# Side-chain replacements in a minibinder against a Rhodocyclales C-type cytochrome

The target was a C-type cytochrome from Rhodocyclales.

Target sequence: MPLTATKRLRRLLATLALATGPALANEVADPNVVVDTSALAPLTASTPAGNPYRGQARAIEIGRNAFNQACARCHGVDAVNKGQVGPDLLRMDRACSRIADPSIRELCVLDNDDFFLKSVQDGKIRVGVVHMPAWKEVLSPAAIWTIRSFLESRRP

Starting binder sequence: MKTLEEVLEEAKENLKKIPKKPSKEDIEAGIDALAKLLEDNGVDSSEENTRQYFKTLLNEVMEER

Structure prediction before any mutation:
């Protein structure tokens, strides 16, 4: 039997409190990061919502390299969290992956996809403090989806 | 004043009302309702925090059905 709902809620609360680490003031995205997505299908106006590169080995490989160039300083090499400033990105999909109903799980994953894209593009800037820089001027949507695809492949 | 645990137990009870086959709109409304509950009780209602709680609670509700 899994832990009671109350015990699971208490664990979540403690984890979230620890994940709200200090902000990085005035951080900007590294303009020298280059992610070549020319091997992948181009995104168009008719591309469906969500991650179009989900599960694609080529995208996962591109995304790993992109992640380690752009994200690893704060989130850990290969998204392995060892107490870096940024939160553990491998936990992002855990709740969705446990949902048995495929249609509900798909909606959960789509919400995560939308939130991931928005967060990387816009960053996390509160009251003039940069918690995470905005990447939309450096990373194309295609590059961001390769990073999303890589993170999904690391989830246990 | 409610503890965080009490707030989240209330949130879970409210979420048990979600349709068995929710639409995208049902999910979005549930997230918005949770954000308001957190805010009204002085809990961090940032989008990131709210979405993390919601998805954990959603999983618990679906697993208990």
């Amino acid at each position: 039997m899994p832990l009671t709902a109350t015990k699971r809620l208490r664990r979540l609360l403690a984890t979230l409190a620890l994940a709200t680490g200090p902000a990085l003031a005035n951080e900007v995205a590294d303009p020298n990061v280059v992610v070549d997505t020319s091997a992948l299908a181009p995104l168009t106006a008719s591309t469906p919502a969500g991650n179009p590169y989900r599960g694609q080995a080529r995208a996962i490989e591109i995304g790993r390299n992109a992640f380690n160039q752009a994200c690893a300083r704060c989130h850990g090499v290969d998204a392995v969290n060892k107490g870096q400033v940024g939160p553990d990105l491998l936990r992002m999909d855990r709740a969705c992956s446990r949902i048995a109903d495929p249609s509900i799980r798909e909606l959960c994953v789509l919400d995560n996809d939308d939130f991931f894209l928005k967060s990387v593009q816009d960053g996390k800037i509160r009251v003039g403090v940069v918690h995470m820089p905005a990447w939309k001027e450096v990373l194309s949507p295609a590059a961001i989806w390769t990073i999303r695809s890589f993170l999904e492949s690391r989830r246990p | 004043m409610k503890t965080l645990e009490e707030v989240l137990e209330e949130a879970k009870e409210n979420l048990k009302k979600i349709p068995k086959k929710p639409s995208k709109e049902d999910i979005e409304a549930g997230i918005d309702a949770l954000a308001k509950l957190l805010e009204d009780n002085g809990v961090d209602s940032s989008e990131e925090n709210t979405r993390q709680y919601f998805k954990t609670l959603l999983n618990e509700v679906m697993e208990e059905r």

All structures and binding outcomes described here were predicted by computation, and none was measured.

## 1. E47R

The replacement E47R, in helix 3 of the binder, ranked worse than the starting design, which remained the parent sequence. The change turned an acidic side chain into a longer, basic one. Neither design could be placed reliably on the target, so no contact accounted for the decline.

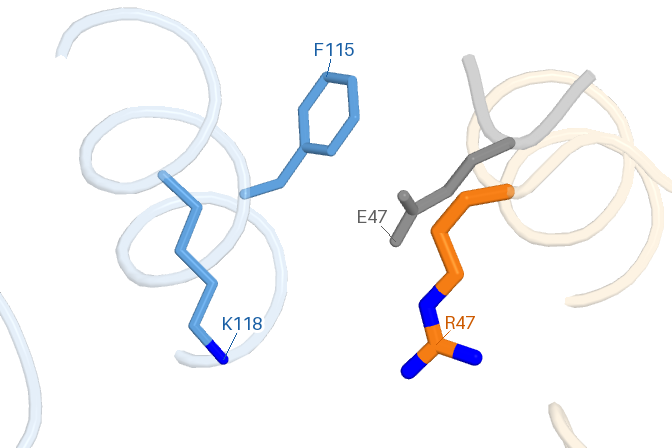
E47R beside target F115 and K118, with the old side chain in gray, the new one in orange and target residues in blue. Only one of the repeated predictions is pictured each time, with dashes for its possible hydrogen bonds; the discussion ignores those that don't recur across predictions.

## 2. E47Q/R51H

The helix 3 pair E47Q/R51H ranked about the same as the parent sequence and was not kept. Unlike the parent sequence, the variant had a defined position on the target: Q47 and H51 both lay against target F115, and H51 formed a hydrogen bond to target D111. These largely neutral side chains could therefore reach an aromatic and an acidic group on the target, but that brought no advantage in rank.

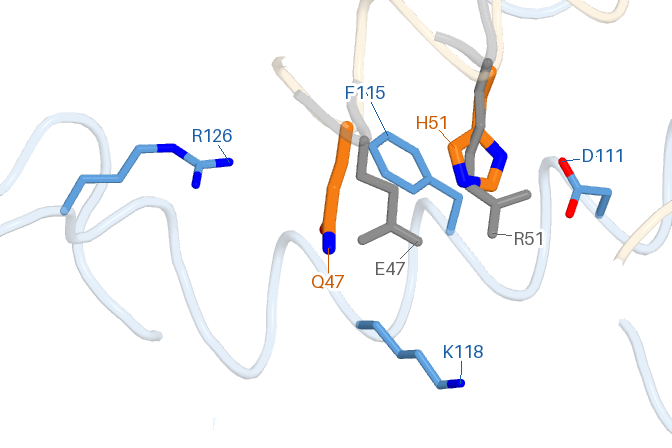
E47Q/R51H with target D111, F115, K118 and R126.

## 3. L58H

With L58H in helix 3, the binder ranked worse, and leucine was retained. Histidine put a polar ring in place of an aliphatic side chain. The loss of hydrophobic surface may have mattered, although neither model was certain enough to show this.

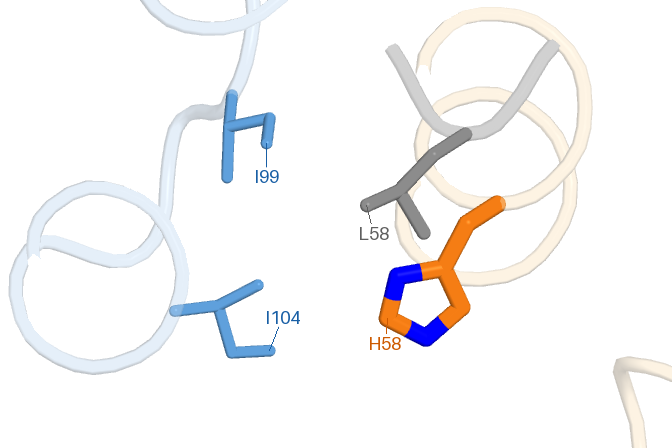
L58H near target I99 and I104.

## 4. E63W

E63W, near the end of helix 3, ranked worse than the parent sequence and was set aside. It exchanged a flexible, charged side chain for a bulky indole. The binder's position was uncertain before and after, leaving the result unexplained.

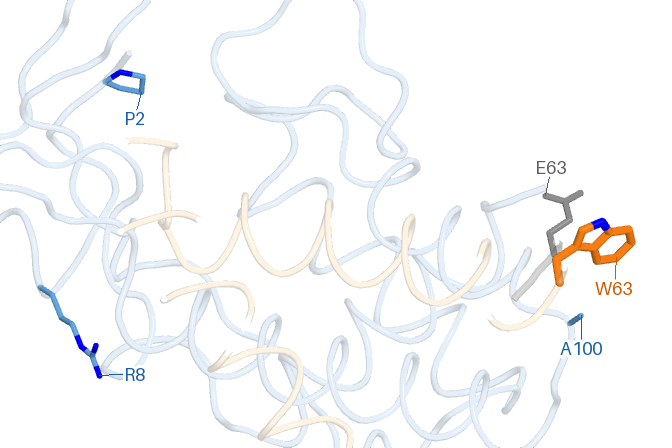
E63W shown with target P2, R8 and A100.

## 5. E9K

The charge reversal E9K in helix 1 left the ranking essentially unchanged and was not carried forward. The variant could be positioned on the target, but K9 made no lasting contact with it. This was consistent with a residue that contributed little to the interface directly.

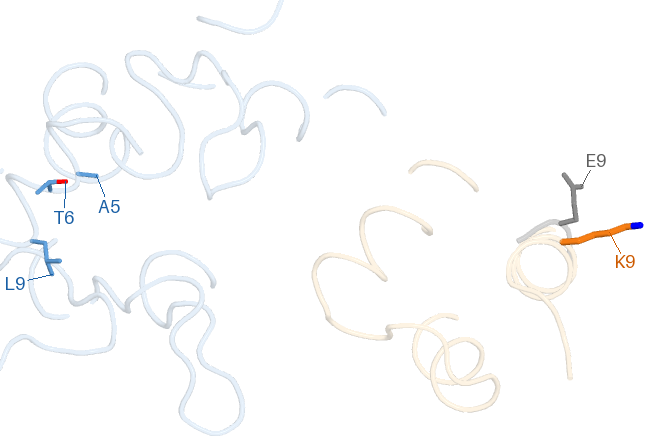
Binder replacement E9K with target A5, T6 and L9.

## 6. E9R/K55E

Together, E9R/K55E ranked worse, so the parent sequence stood. Position 9 in helix 1 became basic, while position 55 in helix 3 became acidic. No dependable contacts were available for either design. The tolerance of lysine at position 9 in trial 5 pointed toward K55E as the likelier cause, but neither replacement was tested alone.

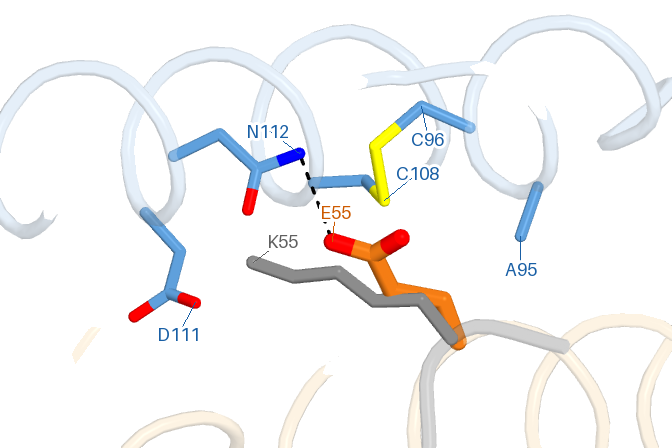
K55E among target A95, C96, C108, D111 and N112.

## 7. E60D

E60D in helix 3 ranked roughly level with the parent sequence and was not adopted. Aspartate kept the negative charge on a side chain shorter by one methylene group. The variant settled into a defined position in which D60 had no persistent target partner, fitting the neutral result of a conservative change.

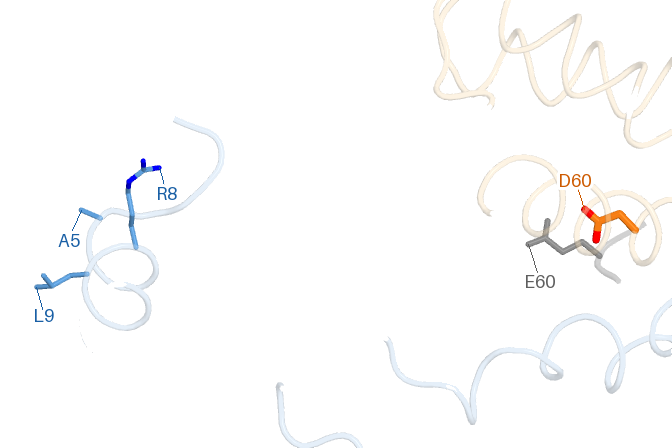
E60D with target A5, R8 and L9.

## 8. E5S/K55N

The variant E5S/K55N ranked worse and was discarded. Both replacements substituted a shorter, neutral polar side chain for a charged one, in helices 1 and 3 respectively. Serine and asparagine generally favor helices less than glutamate and lysine do, which may have contributed. Without a trustworthy model of either complex, the decline could not be traced to a contact.

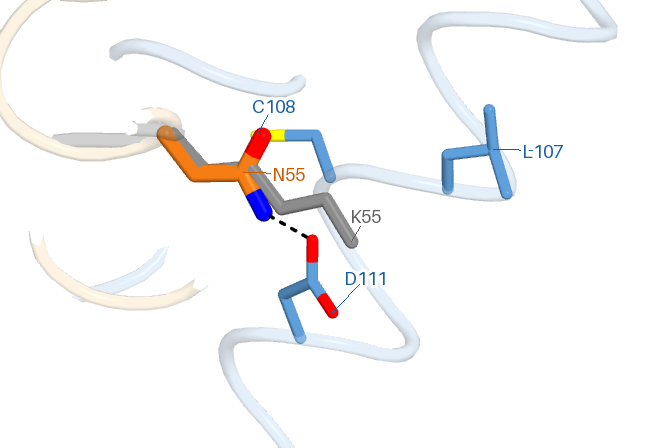
K55N near target L107, C108 and D111, with the old binder superimposed on the new pose.

## 9. E5A/E63Y

E5A/E63Y ranked worse than the parent sequence, which was again retained. The pair removed negative charge from helices 1 and 3, and the binder's placement stayed unresolved. As in trial 4, an aromatic residue at position 63 accompanied a decline, although its share could not be separated from that of E5A.

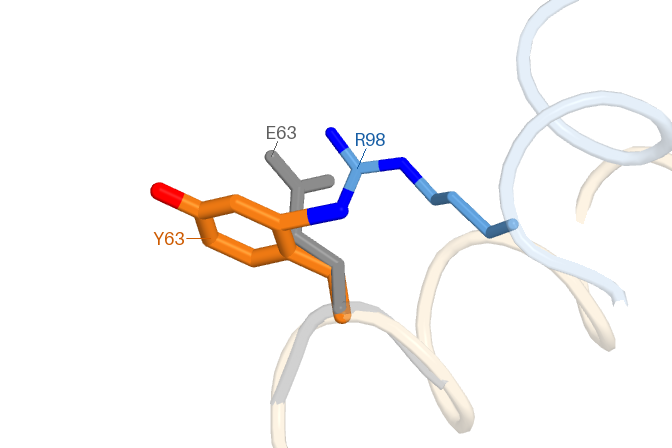
E63Y near target R98, with the old binder superimposed on the new pose.

## 10. K55R

On its own, K55R in helix 3 ranked worse, and lysine was kept. Arginine preserved the positive charge but carried it on a broader, planar guanidinium group. Charge alone thus appeared insufficient at this position, though neither design gave reliable contacts that would show why.

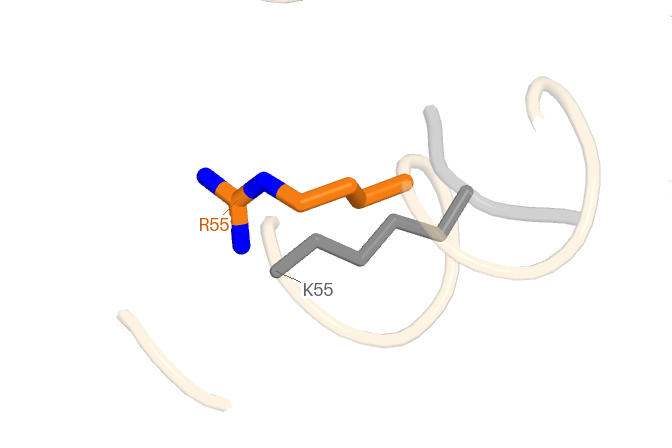
K55R with the old binder superimposed on the new pose and no target residue close enough to be drawn.

## 11. E28K

E28K, in helix 2, ranked far better and became the parent sequence. Where the starting design had lacked a dependable placement, this variant had one, yet K28 itself made no steady contact with the target.

The benefit was therefore probably indirect. The target surface in this region carried the acidic residues D111 and D114, and exchanging glutamate for lysine may have eased longer-range repulsion. No salt bridge was present to confirm that inference.

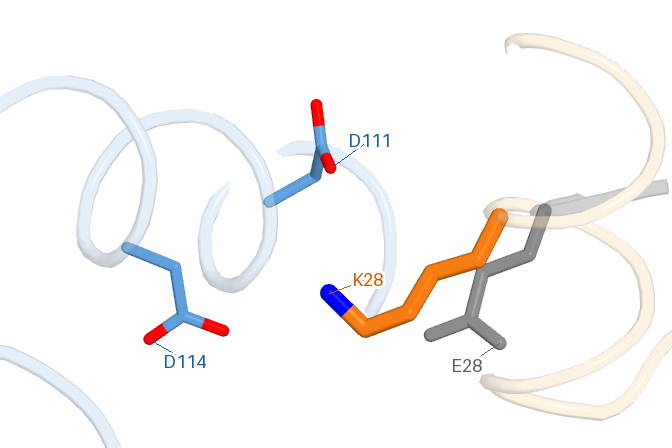
E28K with target D111 and D114.

## 12. Q52R

Introduced into helix 3 of the new parent sequence, Q52R ranked far worse and was dropped. Q52 had formed a hydrogen bond to the backbone of target M92, whereas the arginine variant could no longer be placed with confidence. A long, positive side chain may have been too bulky for the site or repelled by the neighboring target R91.

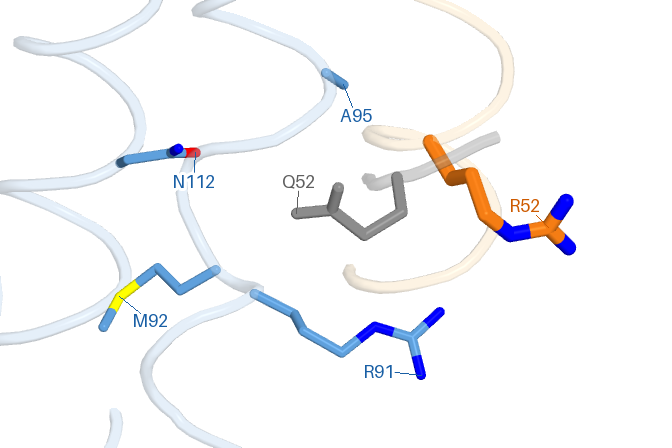
Q52R beside target R91, M92, A95 and N112.

## 13. K55Y

K55Y in helix 3 made no appreciable difference to the ranking, and the parent sequence kept its lysine. K55 had rested against target C96, C108 and D111, with a salt bridge to D111 and a hydrogen bond to target N112. Y55 instead lay against target I99, C108 and D111 and hydrogen-bonded to D111. Elsewhere, binder N59 gained hydrogen bonds to the backbone of target R98 and A100, while binder I27 lost contact with target L107.

The new interactions apparently offset those lost. A positive charge at position 55 was thus dispensable in this background, perhaps because tyrosine also combined a nonpolar body with a hydrogen-bond donor able to reach target D111.

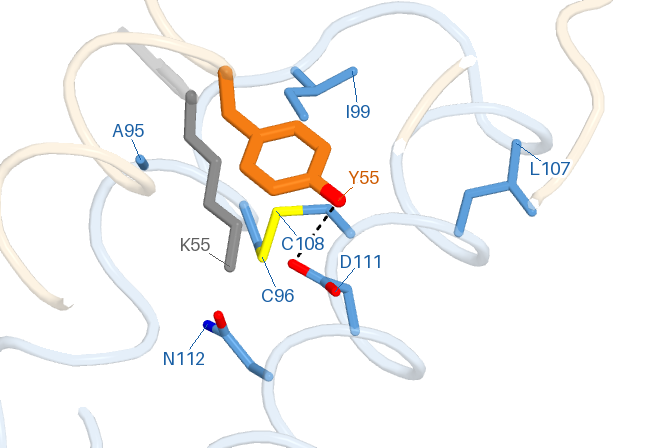
K55Y among target C96, I99, L107, C108, D111 and N112.

## 14. Q52V/E63K

The helix 3 combination Q52V/E63K ranked better, and both replacements passed into the parent sequence. In place of the glutamine's hydrogen bond to the target M92 backbone, V52 packed against target R91 and M92. Nearby binder residues also gained contacts: E48 and R51 met target M92, and N49 formed a hydrogen bond to target R91. Position 63 had no consistent target partner as either glutamate or lysine.

A compact, nonpolar side chain at position 52 plausibly suited the methionine and let the helix sit more closely, which would also fit the poor result with arginine. However, E63K could have helped through overall charge, and the trial did not separate the two.

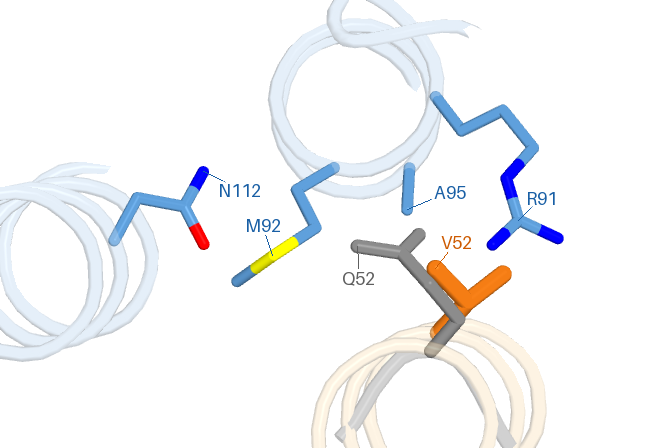
Q52V beside target R91, M92, A95 and N112.

## 15. E47I

With E47I in helix 3, the design ranked far worse, so glutamate was retained. E47 had both leaned on target F115 and formed a salt bridge with target K124. Isoleucine preserved only the contact with F115. Further along the helix, binder E48 and R51 lost their packing against target M92, and binder V52 lost its contact with target R91.

Hydrophobic contact with F115 was evidently no substitute for the charge pair, which may have held this end of the helix in place. The decline with E47R agreed with that reading. E47Q had been tolerated, but only alongside R51H and relative to a design with no settled interface to lose.

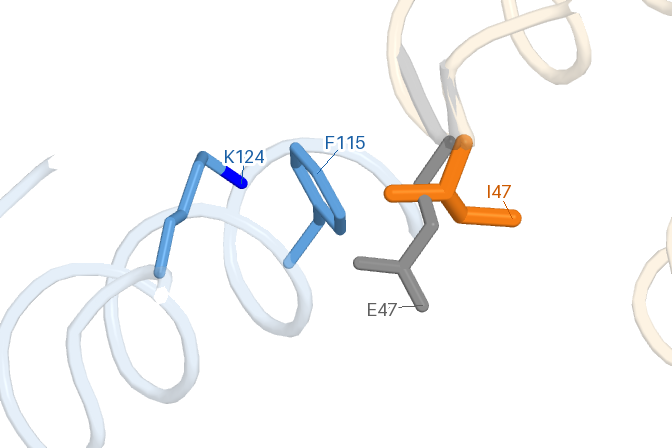
E47I near target F115 and K124, with the old binder superimposed on the new pose.

## 16. R51M/K55Q

R51M/K55Q, both in helix 3, ranked far worse than the parent sequence and was not kept. R51 had packed against target M92 and F115 and formed a salt bridge with target D111. K55 had also paired with D111, while lying against target C96 and C108 and donating hydrogen bonds to target N112 and the C108 backbone. The variant had no reliable position on the target.

Neutralizing both side chains removed the binder's charged partners for D111, a likely reason for the decline. Their separate contributions were not resolved, and the tolerated loss of charge in K55Y had occurred with R51 still present.

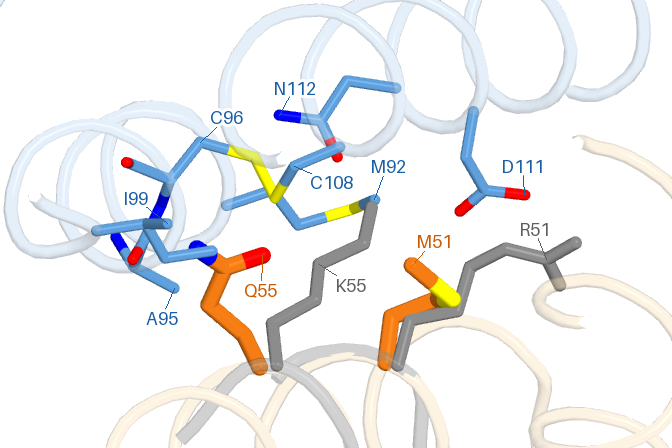
R51M/K55Q near target M92, C96, C108, D111 and N112, with the variant superimposed on the earlier design's pose.

## Final design and target preferences

The best design overall was that of trial 14, carrying E28K/Q52V/E63K. It ranked far better than the starting design, and its interface was predicted with confidence.

Final binder sequence: MKTLEEVLEEAKENLKKIPKKPSKEDIKAGIDALAKLLEDNGVDSSEENTRVYFKTLLNEVMKER

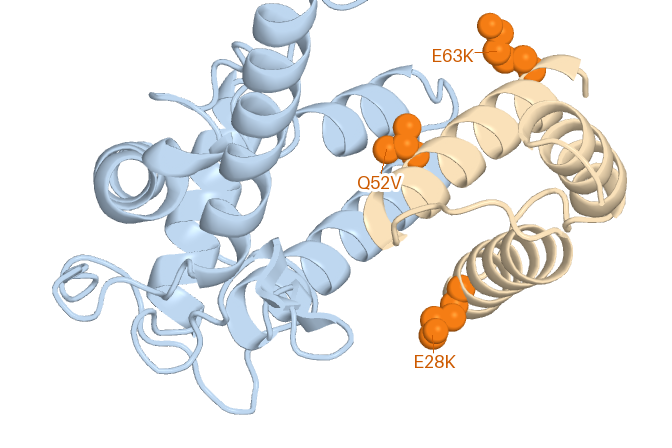
The whole final complex, with the target in pale blue, the binder in pale orange and the E28K/Q52V/E63K side chains as orange spheres.

The predictions favored an interface carried mainly by binder helix 3, with charged side chains that also supplied packing. These were glutamate at position 47 for target K124 and F115, arginine at 51 for target D111, M92 and F115, and lysine at 55 for target D111, N112, C96 and C108. Tyrosine was a comparable alternative at 55. At 52, a compact valine against target R91 and M92 was preferred in combination with E63K, supported by binder E48 and N49. Outside the direct contacts, lysine was strongly favored over glutamate at 28.

A largely nonpolar patch completed the modelled interface: binder P22, L58 and M62 met target I104, binder I27 met target L107, and binder N59 lay against target R98 and I99. Of these, only position 58 was varied, and leucine outranked histidine.

The predictions argued most strongly against isoleucine at 47, arginine at 52 and neutralizing 51 and 55 together. In the starting background, they also disfavored arginine at 47 or 55, tryptophan at 63, and the pairs containing K55E, K55N or E63Y.